Mutating a nanobody against 3-oxoacyl-[acyl-carrier-protein] reductase

The target was bacterial 3-oxoacyl-[acyl-carrier-protein] reductase, an enzyme of fatty acid synthesis. All structures and outcomes here were computed, and none was measured in an experiment.

Target sequence: MFNLDGRVALVTGGSRGIGKAVVEGLARAGAKVAFVYRSSKEAADAMVSELAEQNFETFAIQGDVSSKDDAERIVAEVVEKWERIDILVNNAGIIKDGLLATMEKEDWQAVIDTNLTGVYNFAQSVMRQMMSQRYGRIISVSSVAAEFGNQGQVNYAASKGGIQGLTRCLATEVGRRNITVNAVAPGFIETDMTVAVRNAAEGEIKKRISVRRLGKPEDIANAVVFLASEEAGYVTGHVLTVDGGLTLGGF

Starting nanobody: EVQLVESGGGLVQPGGSLTLSCAASGFTVSSAVMAWYRQAPGKKRELVAGVLPLDILFYMDSVKGRFTISRDNAKNSVYLQMNSLRAEDTAVYYCAAYLPGADSEQYWGQGTLVTVSS

The two are predicted to dock like this:
């Protein structure tokens, strides 16, 4: 039973998709959850209201994860409000695809700044607090697509590979303070496509996925809740693939 | 800027063949859900075929066995090979993309007209 009563969590990119499910999953497990959104205050406010109706305590904070100043401010706001941060989930990310030969430097840099530097910004910003608490759980959301390479995604793949290296190295630095550092790599999630496409492709998708269904955002959230728990204290430096067996079926 | 440009439409006799092309820019076709839709005069736009990441292909029953979708990642393009064409295949064909981070939103091309007539 992965009880998070008394824990405080911070989730980047928490207003939609997997991030929303992670916020809800952590709250349902008993955590107080702050989440970061970039631009849609309306979506963020609606989400806080929905969760309050379920008696979950959440807090939305606007910020740009690529800004170190924003990361420090956001962490300070959470600590001021709830006096601790036990769980950091790095979920915010962007894609700006292009073939390397013609990729604009700005698209390269934007992806690195958000997907990789953003993880660094928040991990560094929570470190003093987690070290003094002698408890921390840092979990980054990756993707199975980055591990197998897609044409036109060198910036995305570099950022997700960098997260894996960061995860392993940081895990060795902080384990003695009961801080674990892990990543989750999702496969196909039902929110990745329209209902019409999902219905039309169902038979072919089932052939490629051993558990015979698309993942739900909740499947990813459950893995995050486990990794965030005290019971996961021996799991560190790991990239947990949550893909229903998709990547095992050959390519 | 996301852009989809279809080409290859035209007039063809029943039983004939055409190849439609969709050239994409602003994203990679290999990481997107790519689909062909069509809209006959006076009818709603309908899904025809598509390709998901990892080359998972699907076809609607009305075209299965006659149409083949393929993806050329090097040219960032998707193709629809249409064989054994029938009068009921007459429609404007649209290329569509569903990108990561765009929950329910699709991007559309301008369409290319296919007419199957004697």

Residues are numbered sequentially along each chain, not by an antibody scheme. The starting design engaged the target with all three binding loops. In CDR1, Thr28 and Ser31 hydrogen-bonded to target Asp97, and Ser30 to the backbone of target Gln151. CDR2 offered a hydrophobic face: Pro53, Leu54 and Ile56 gathered around target Phe188, Leu52 met target Met193, Ala201 and Ile205, and Phe58 lay across target Val197, Ala200 and Ala201. In CDR3, Tyr98 rested along target residues Thr191 to Thr194.

Each variant was made from the best design so far and compared with it, and only improvements were carried forward. Mutations came in groups, so explanations for individual residues are inferences.

1. The first variant put phenylalanine in place of Pro53, tyrosine in place of Phe58 and alanine in place of Tyr98, and was a far poorer predicted binder. Tyr98 had hydrogen-bonded to the backbone of target Thr191 and leaned on the next three residues, which alanine is probably too short to do. The variant could not be placed reliably on the target, leaving its new contacts unknown.

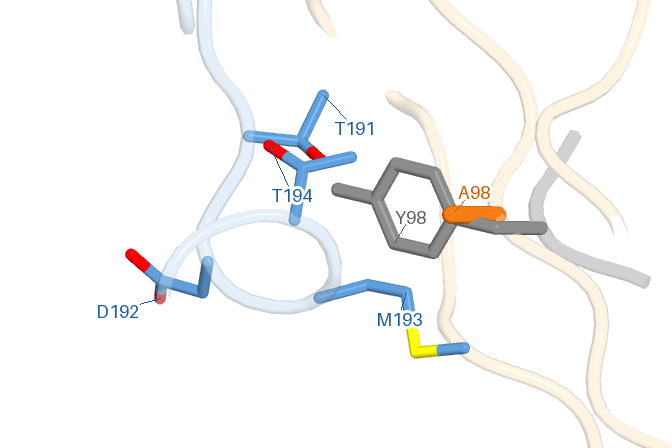
Alanine (orange) in place of binder Tyr98 (gray), with target Thr191, Asp192, Met193 and Thr194 (blue). The close-ups each come from a single predicted structure, whose polar contacts are dashed; the description keeps to bonds found in a majority of the models.

2. Histidine in place of Ile56, leucine in place of Tyr98 and glutamate in place of Asp103 also gave a far poorer predicted binder, with no dependable model of the complex. Leucine lacks tyrosine's hydrogen-bonding hydroxyl, and histidine is more polar than the isoleucine that had met target Phe188. Either loss may have mattered, whereas Asp103 had only grazed target Arg16.

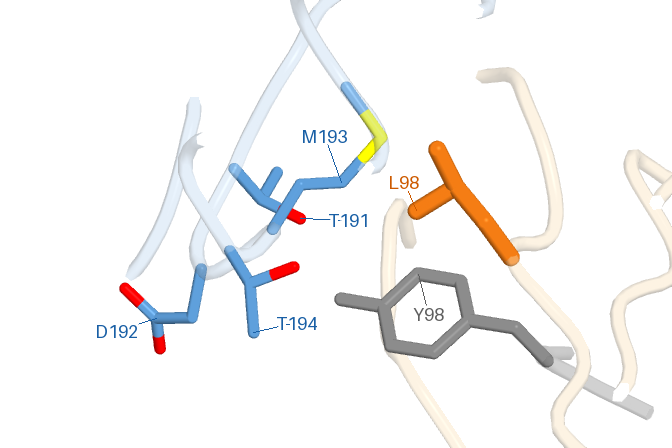
Leucine in place of binder Tyr98, with target Thr191 to Thr194.

3. With histidine in place of Thr28 and isoleucine in place of Leu57, the nanobody was a better predicted binder. His28 gave up threonine's hydrogen bonds to target Asp97, but lay against target Leu99, Gln151 and Gly152 and bonded to the Gln151 backbone. Binder Asn73 gained a hydrogen bond to that glutamine too. Position 57 still only brushed target Glu204, so the larger polar ring at 28 seems the likelier contributor. Both mutations were kept.

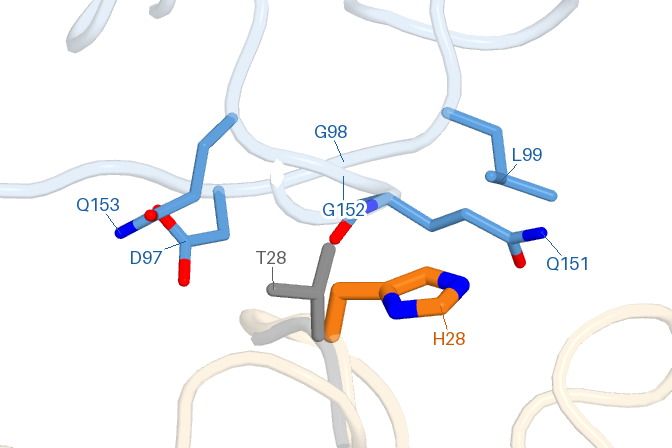
Histidine in place of binder Thr28, with target Asp97, Leu99, Gln151 and Gly152.

4. Aspartate in place of Ser30, glutamate in place of Leu54 and histidine in place of Gln106 made a far poorer predicted binder, whose position on the target was uncertain. Leu54 had sat among target Phe188, Leu246 and Phe251, oily surroundings where a charge is probably costly. Aspartate also cannot normally donate a hydrogen bond, as Ser30 may have done to the backbone of target Gln151.

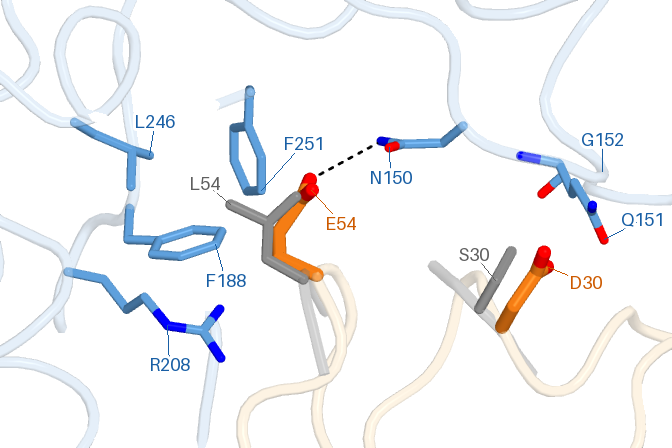
Glutamate in place of binder Leu54 and aspartate in place of Ser30, with target Gln151, Phe188, Leu246 and Phe251.

5. A variant with tyrosine in place of Pro53 and phenylalanine in place of Ile56 was a poorer predicted binder. Both rings found extra partners: Tyr53 reached target Asp192, and Phe56 reached target Phe188 and Leu246. However, binder His28, Ser31 and Leu47 lost packing against target Gln151, Gln153 and Ala196, respectively. The added bulk may have shifted how this design sat.

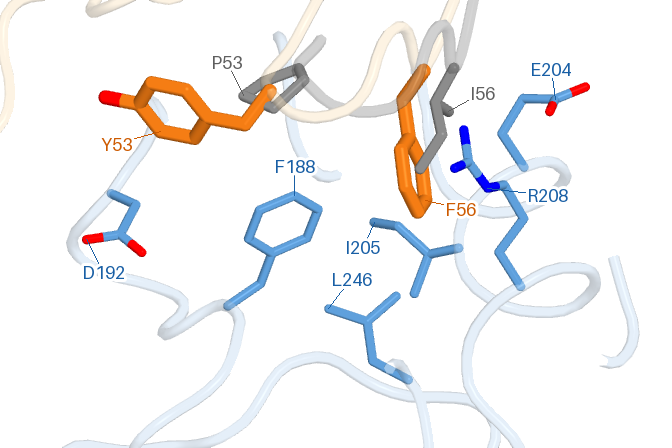
Phenylalanine in place of binder Ile56 and tyrosine in place of Pro53, with target Phe188, Asp192 and Leu246.

6. Arginine in place of Phe27, phenylalanine in place of Ile56 and glutamine in place of Gly101 produced a better predicted binder. Phe56 again added target Phe188 and Leu246, hydrophobic partners suited to an aromatic ring. Arg27 hydrogen-bonded to the backbone of target Ile95 and Gln101 settled against that residue, both from positions that had made little or no contact. Although binder His28 lost some packing, the gains together apparently outweighed this. All three mutations were carried forward.

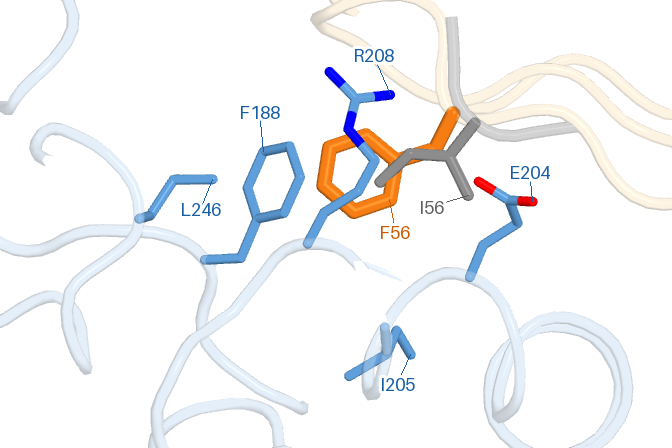
Phenylalanine in place of binder Ile56, with target Phe188, Glu204, Arg208 and Leu246.

7. Next came threonine in place of Val33, tyrosine in place of Pro53 and glutamate in place of Gln106, giving a better predicted binder. Tyr53 kept the contact with target Phe188 and added a hydrogen bond to target Gln153, while binder Leu52 gained target Phe188 and Ala201. Thr33 and Glu106 made only faint contacts, and binder Tyr98 lost its hydrogen bond. Tyr53 had not bonded to target Gln153 in variant 5, which suggests that its value depended on the surrounding sequence. This became the best design so far.

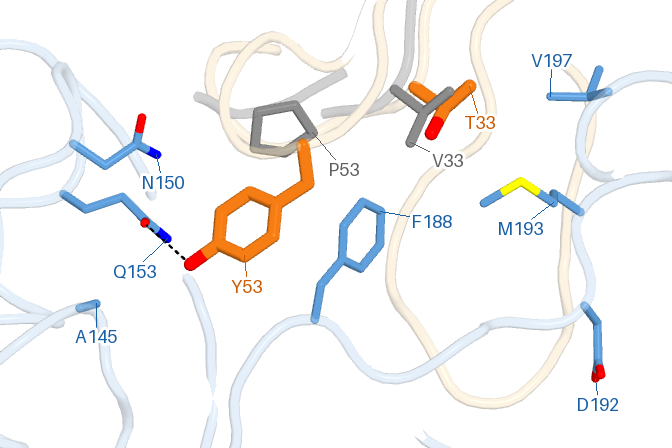
Tyrosine in place of binder Pro53 and threonine in place of Val33, with target Gln153, Phe188 and Val197.

8. Glycine in place of Ser30 and isoleucine in place of Phe56 yielded a poorer predicted binder. Lacking a side chain, Gly30 lost the hydrogen bonds to target Asp97 and Gln151. The smaller Ile56 no longer reached target Ile205, Ile209 or Leu246. Either the polar or the hydrophobic loss could explain the decline.

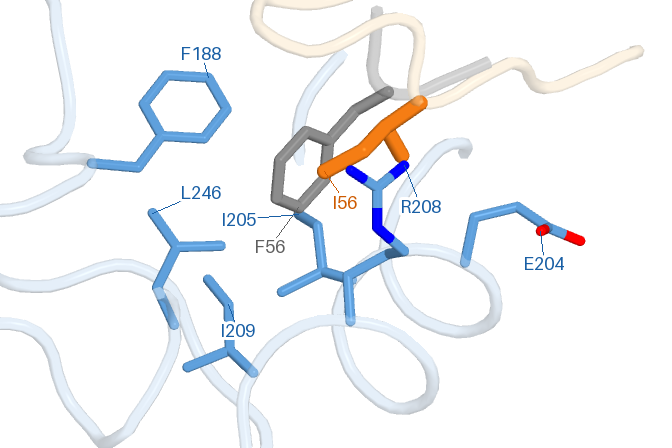
Isoleucine in place of binder Phe56, with target Phe188, Ile205, Ile209 and Leu246.

9. Putting threonine in place of Leu54 and asparagine in place of Phe58 made a far poorer predicted binder. Leu54 had by now come to rest on target Phe148 and Asn150, and Phe58 had covered target Val197, Ala200 and Ala201. Smaller, polar residues probably covered these surfaces less well, though no trustworthy structure emerged to show it.

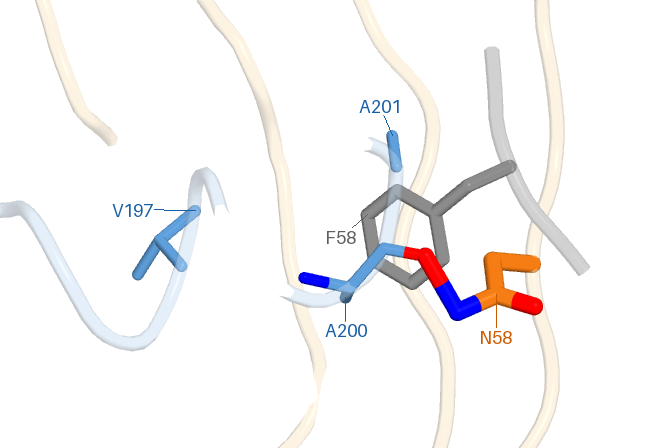
Asparagine in place of binder Phe58, with target Val197, Ala200 and Ala201.

10. With glycine in place of Leu52 and threonine in place of Ser104, the design was a far poorer predicted binder. Leu52 had touched target Phe188, Met193 and Ala201, whereas glycine held no lasting contact. Position 104 had no stable partner before or after, so the likelier cause was a gap in the hydrophobic interface, perhaps with a more flexible CDR2.

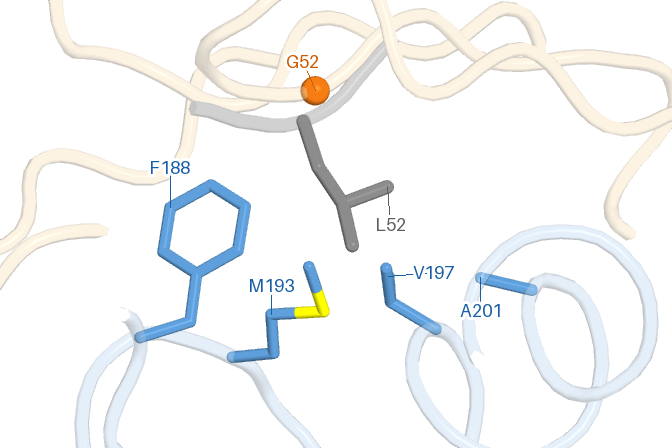
Glycine in place of binder Leu52, with target Phe188, Met193 and Ala201.

11. Aspartate in place of Ser30, leucine in place of Phe56 and tyrosine in place of Phe58 resulted in a far poorer predicted binder. Asp30 lost the bond to target Gln151 and sat against target Asp97, where the two acids may have repelled each other. Leu56 fell short of target Phe188, Ile209 and Leu246, and Tyr58 lost target Val197. Even conservative mutations thus came with thinner packing.

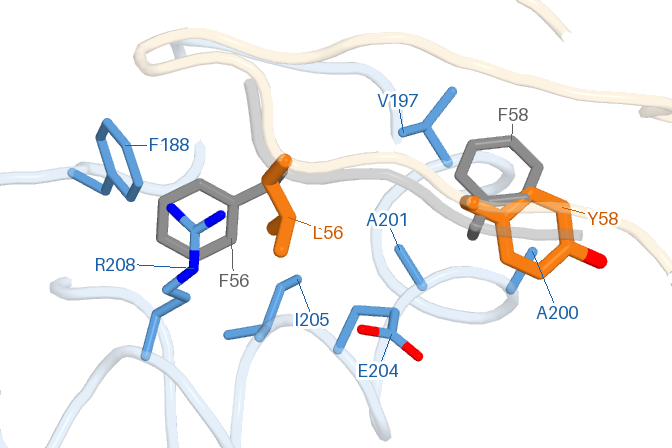
Leucine in place of binder Phe56 and tyrosine in place of Phe58, with target Phe188, Val197 and Ile205.

12. The variant carrying phenylalanine in place of Tyr53, histidine in place of Phe58 and glycine in place of Pro100 was a far poorer predicted binder. It lacked the hydroxyl suited to bonding with target Gln153, had a more polar ring at 58, and may have had a looser CDR3. Its placement was too uncertain to distinguish these explanations.

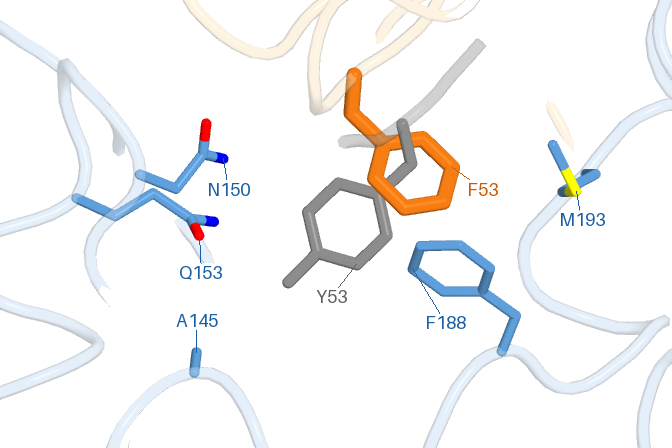
Phenylalanine in place of binder Tyr53, with target Gln153, Phe188 and Met193.

13. Phenylalanine in place of Tyr53, tyrosine in place of Leu54 and isoleucine in place of Phe56 gave a poorer predicted binder. Phe53 and Tyr54 both lay against target Phe188, but the hydrogen bonds from these positions to target Gln153 and Arg208 disappeared. Ile56 retained only target Glu204 and Arg208. A new ring at 54 apparently could not make up for these losses.

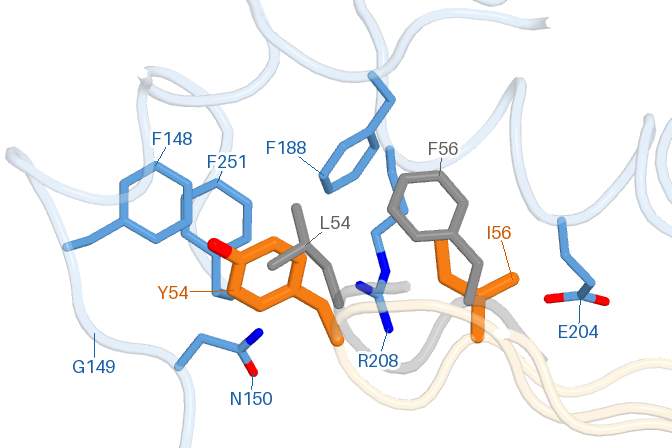
Tyrosine in place of binder Leu54 and isoleucine in place of Phe56, with target Asn150, Phe188, Arg208 and Phe251.

14. Introducing glutamate in place of both Phe56 and Ala102 made a far poorer predicted binder. Glu56 formed a salt bridge with target Arg208, but came close to the like charge of target Glu204 and lost all the ring's hydrophobic partners. Glu102 gained a backbone hydrogen bond to target Arg16. The new polar contacts seem to have been a bad trade for nonpolar packing.

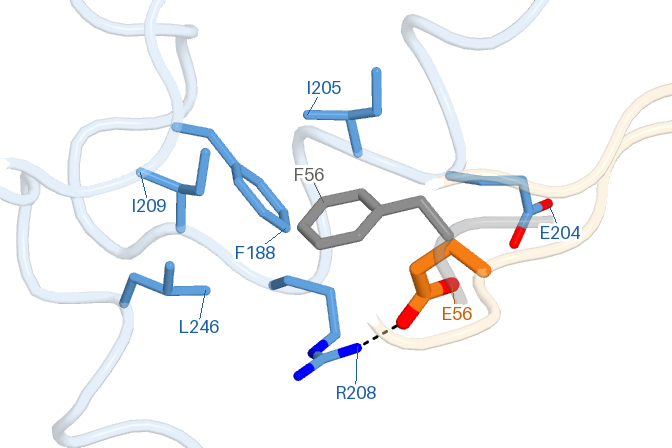
Glutamate in place of binder Phe56, with target Phe188, Glu204 and Arg208.

15. Isoleucine in place of Phe56, paired with tyrosine in place of Phe58, gave a poorer predicted binder. Ile56 lost target Ile209 and Leu246, and Tyr58 again lost target Val197. Tyrosine's hydroxyl found no hydrogen bond on this nonpolar patch, so it probably offered nothing in return.

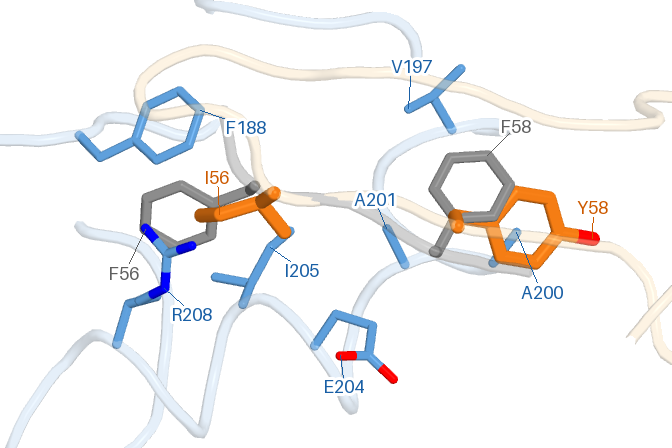
Isoleucine in place of binder Phe56 and tyrosine in place of Phe58, with target Phe188, Val197 and Ala200.

16. With tyrosine in place of Ile57 and asparagine in place of Phe58, the nanobody was a far poorer predicted binder. Position 57 still only skimmed target Glu204. Asn58 hydrogen-bonded to the backbone of target Ala200 but lost target Val197, suggesting that covering this helix mattered more than bonding to it.

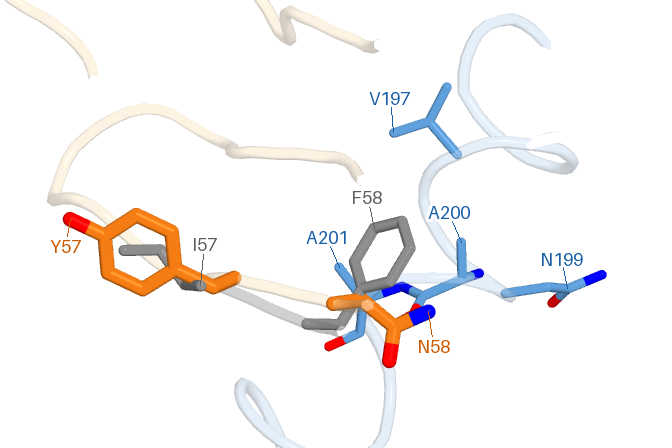
Asparagine in place of binder Phe58 and tyrosine in place of Ile57, with target Val197, Ala200 and Ala201.

17. Aspartate in place of Tyr53, valine in place of Phe58 and isoleucine in place of Ala102 produced a far poorer predicted binder. Asp53 bonded to target Asn150 instead of Gln153, and binder Leu52 lost target Phe188 and Ala201. Val58, though hydrophobic, missed target Val197, so size probably counted too. Ile102 remained at the fringe, near target Arg16.

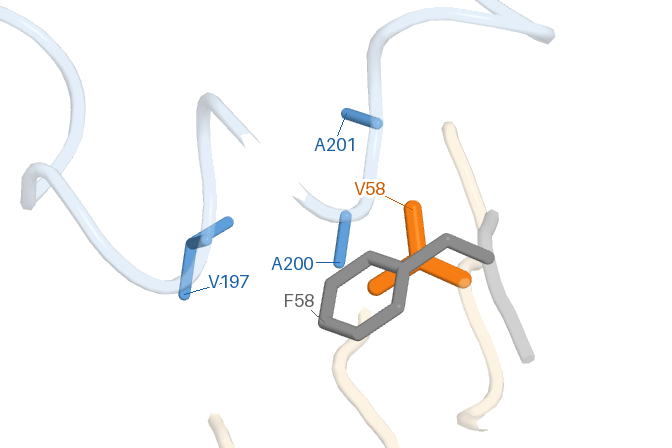
Valine in place of binder Phe58, with target Val197, Ala200 and Ala201.

The best design overall was variant 7, a far better predicted binder than the start, with an interface modelled at moderate confidence. It had acquired Arg27, His28, Thr33, Tyr53, Phe56, Ile57, Gln101 and Glu106.

Final nanobody: EVQLVESGGGLVQPGGSLTLSCAASGRHVSSATMAWYRQAPGKKRELVAGVLYLDFIFYMDSVKGRFTISRDNAKNSVYLQMNSLRAEDTAVYYCAAYLPQADSEEYWGQGTLVTVSS

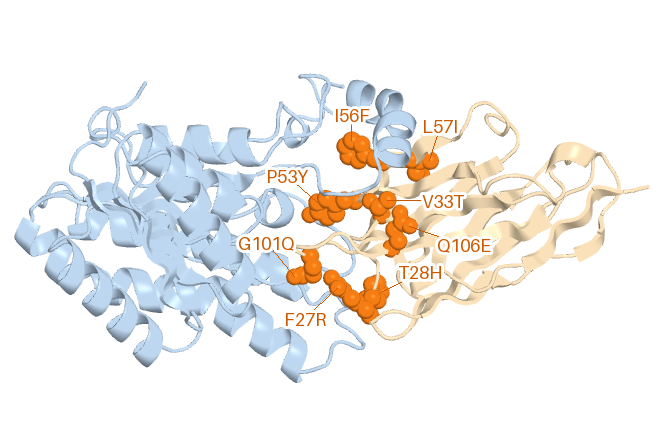
The final complex, with the target pale blue, the binder pale orange and the mutated side chains as orange spheres.

Against this target, the predictions favor a large hydrophobic CDR2 face bordered by hydrogen bonds. At its center they favor leucine at binder position 52, against target Phe188, Met193 and Ala201; phenylalanine at 56, reaching target Ile205, Ile209 and Leu246; and phenylalanine at 58, covering target Val197, Ala200 and Ala201. Alongside these they favor leucine at 54 and, where it can bond to target Gln153, tyrosine at 53. At the edges, they favor keeping binder Ser30 and Ser31 as small hydrogen-bonding partners for target Asp97, and binder Tyr98 against target Met193 and Thr194.

The changes to avoid, each seen only in combination with others, are acids at binder positions 30, 53, 54 and 56, smaller side chains at 52, 56 and 98, and replacing Phe58. Every variant that lost this phenylalanine, even to tyrosine, was a poorer predicted binder.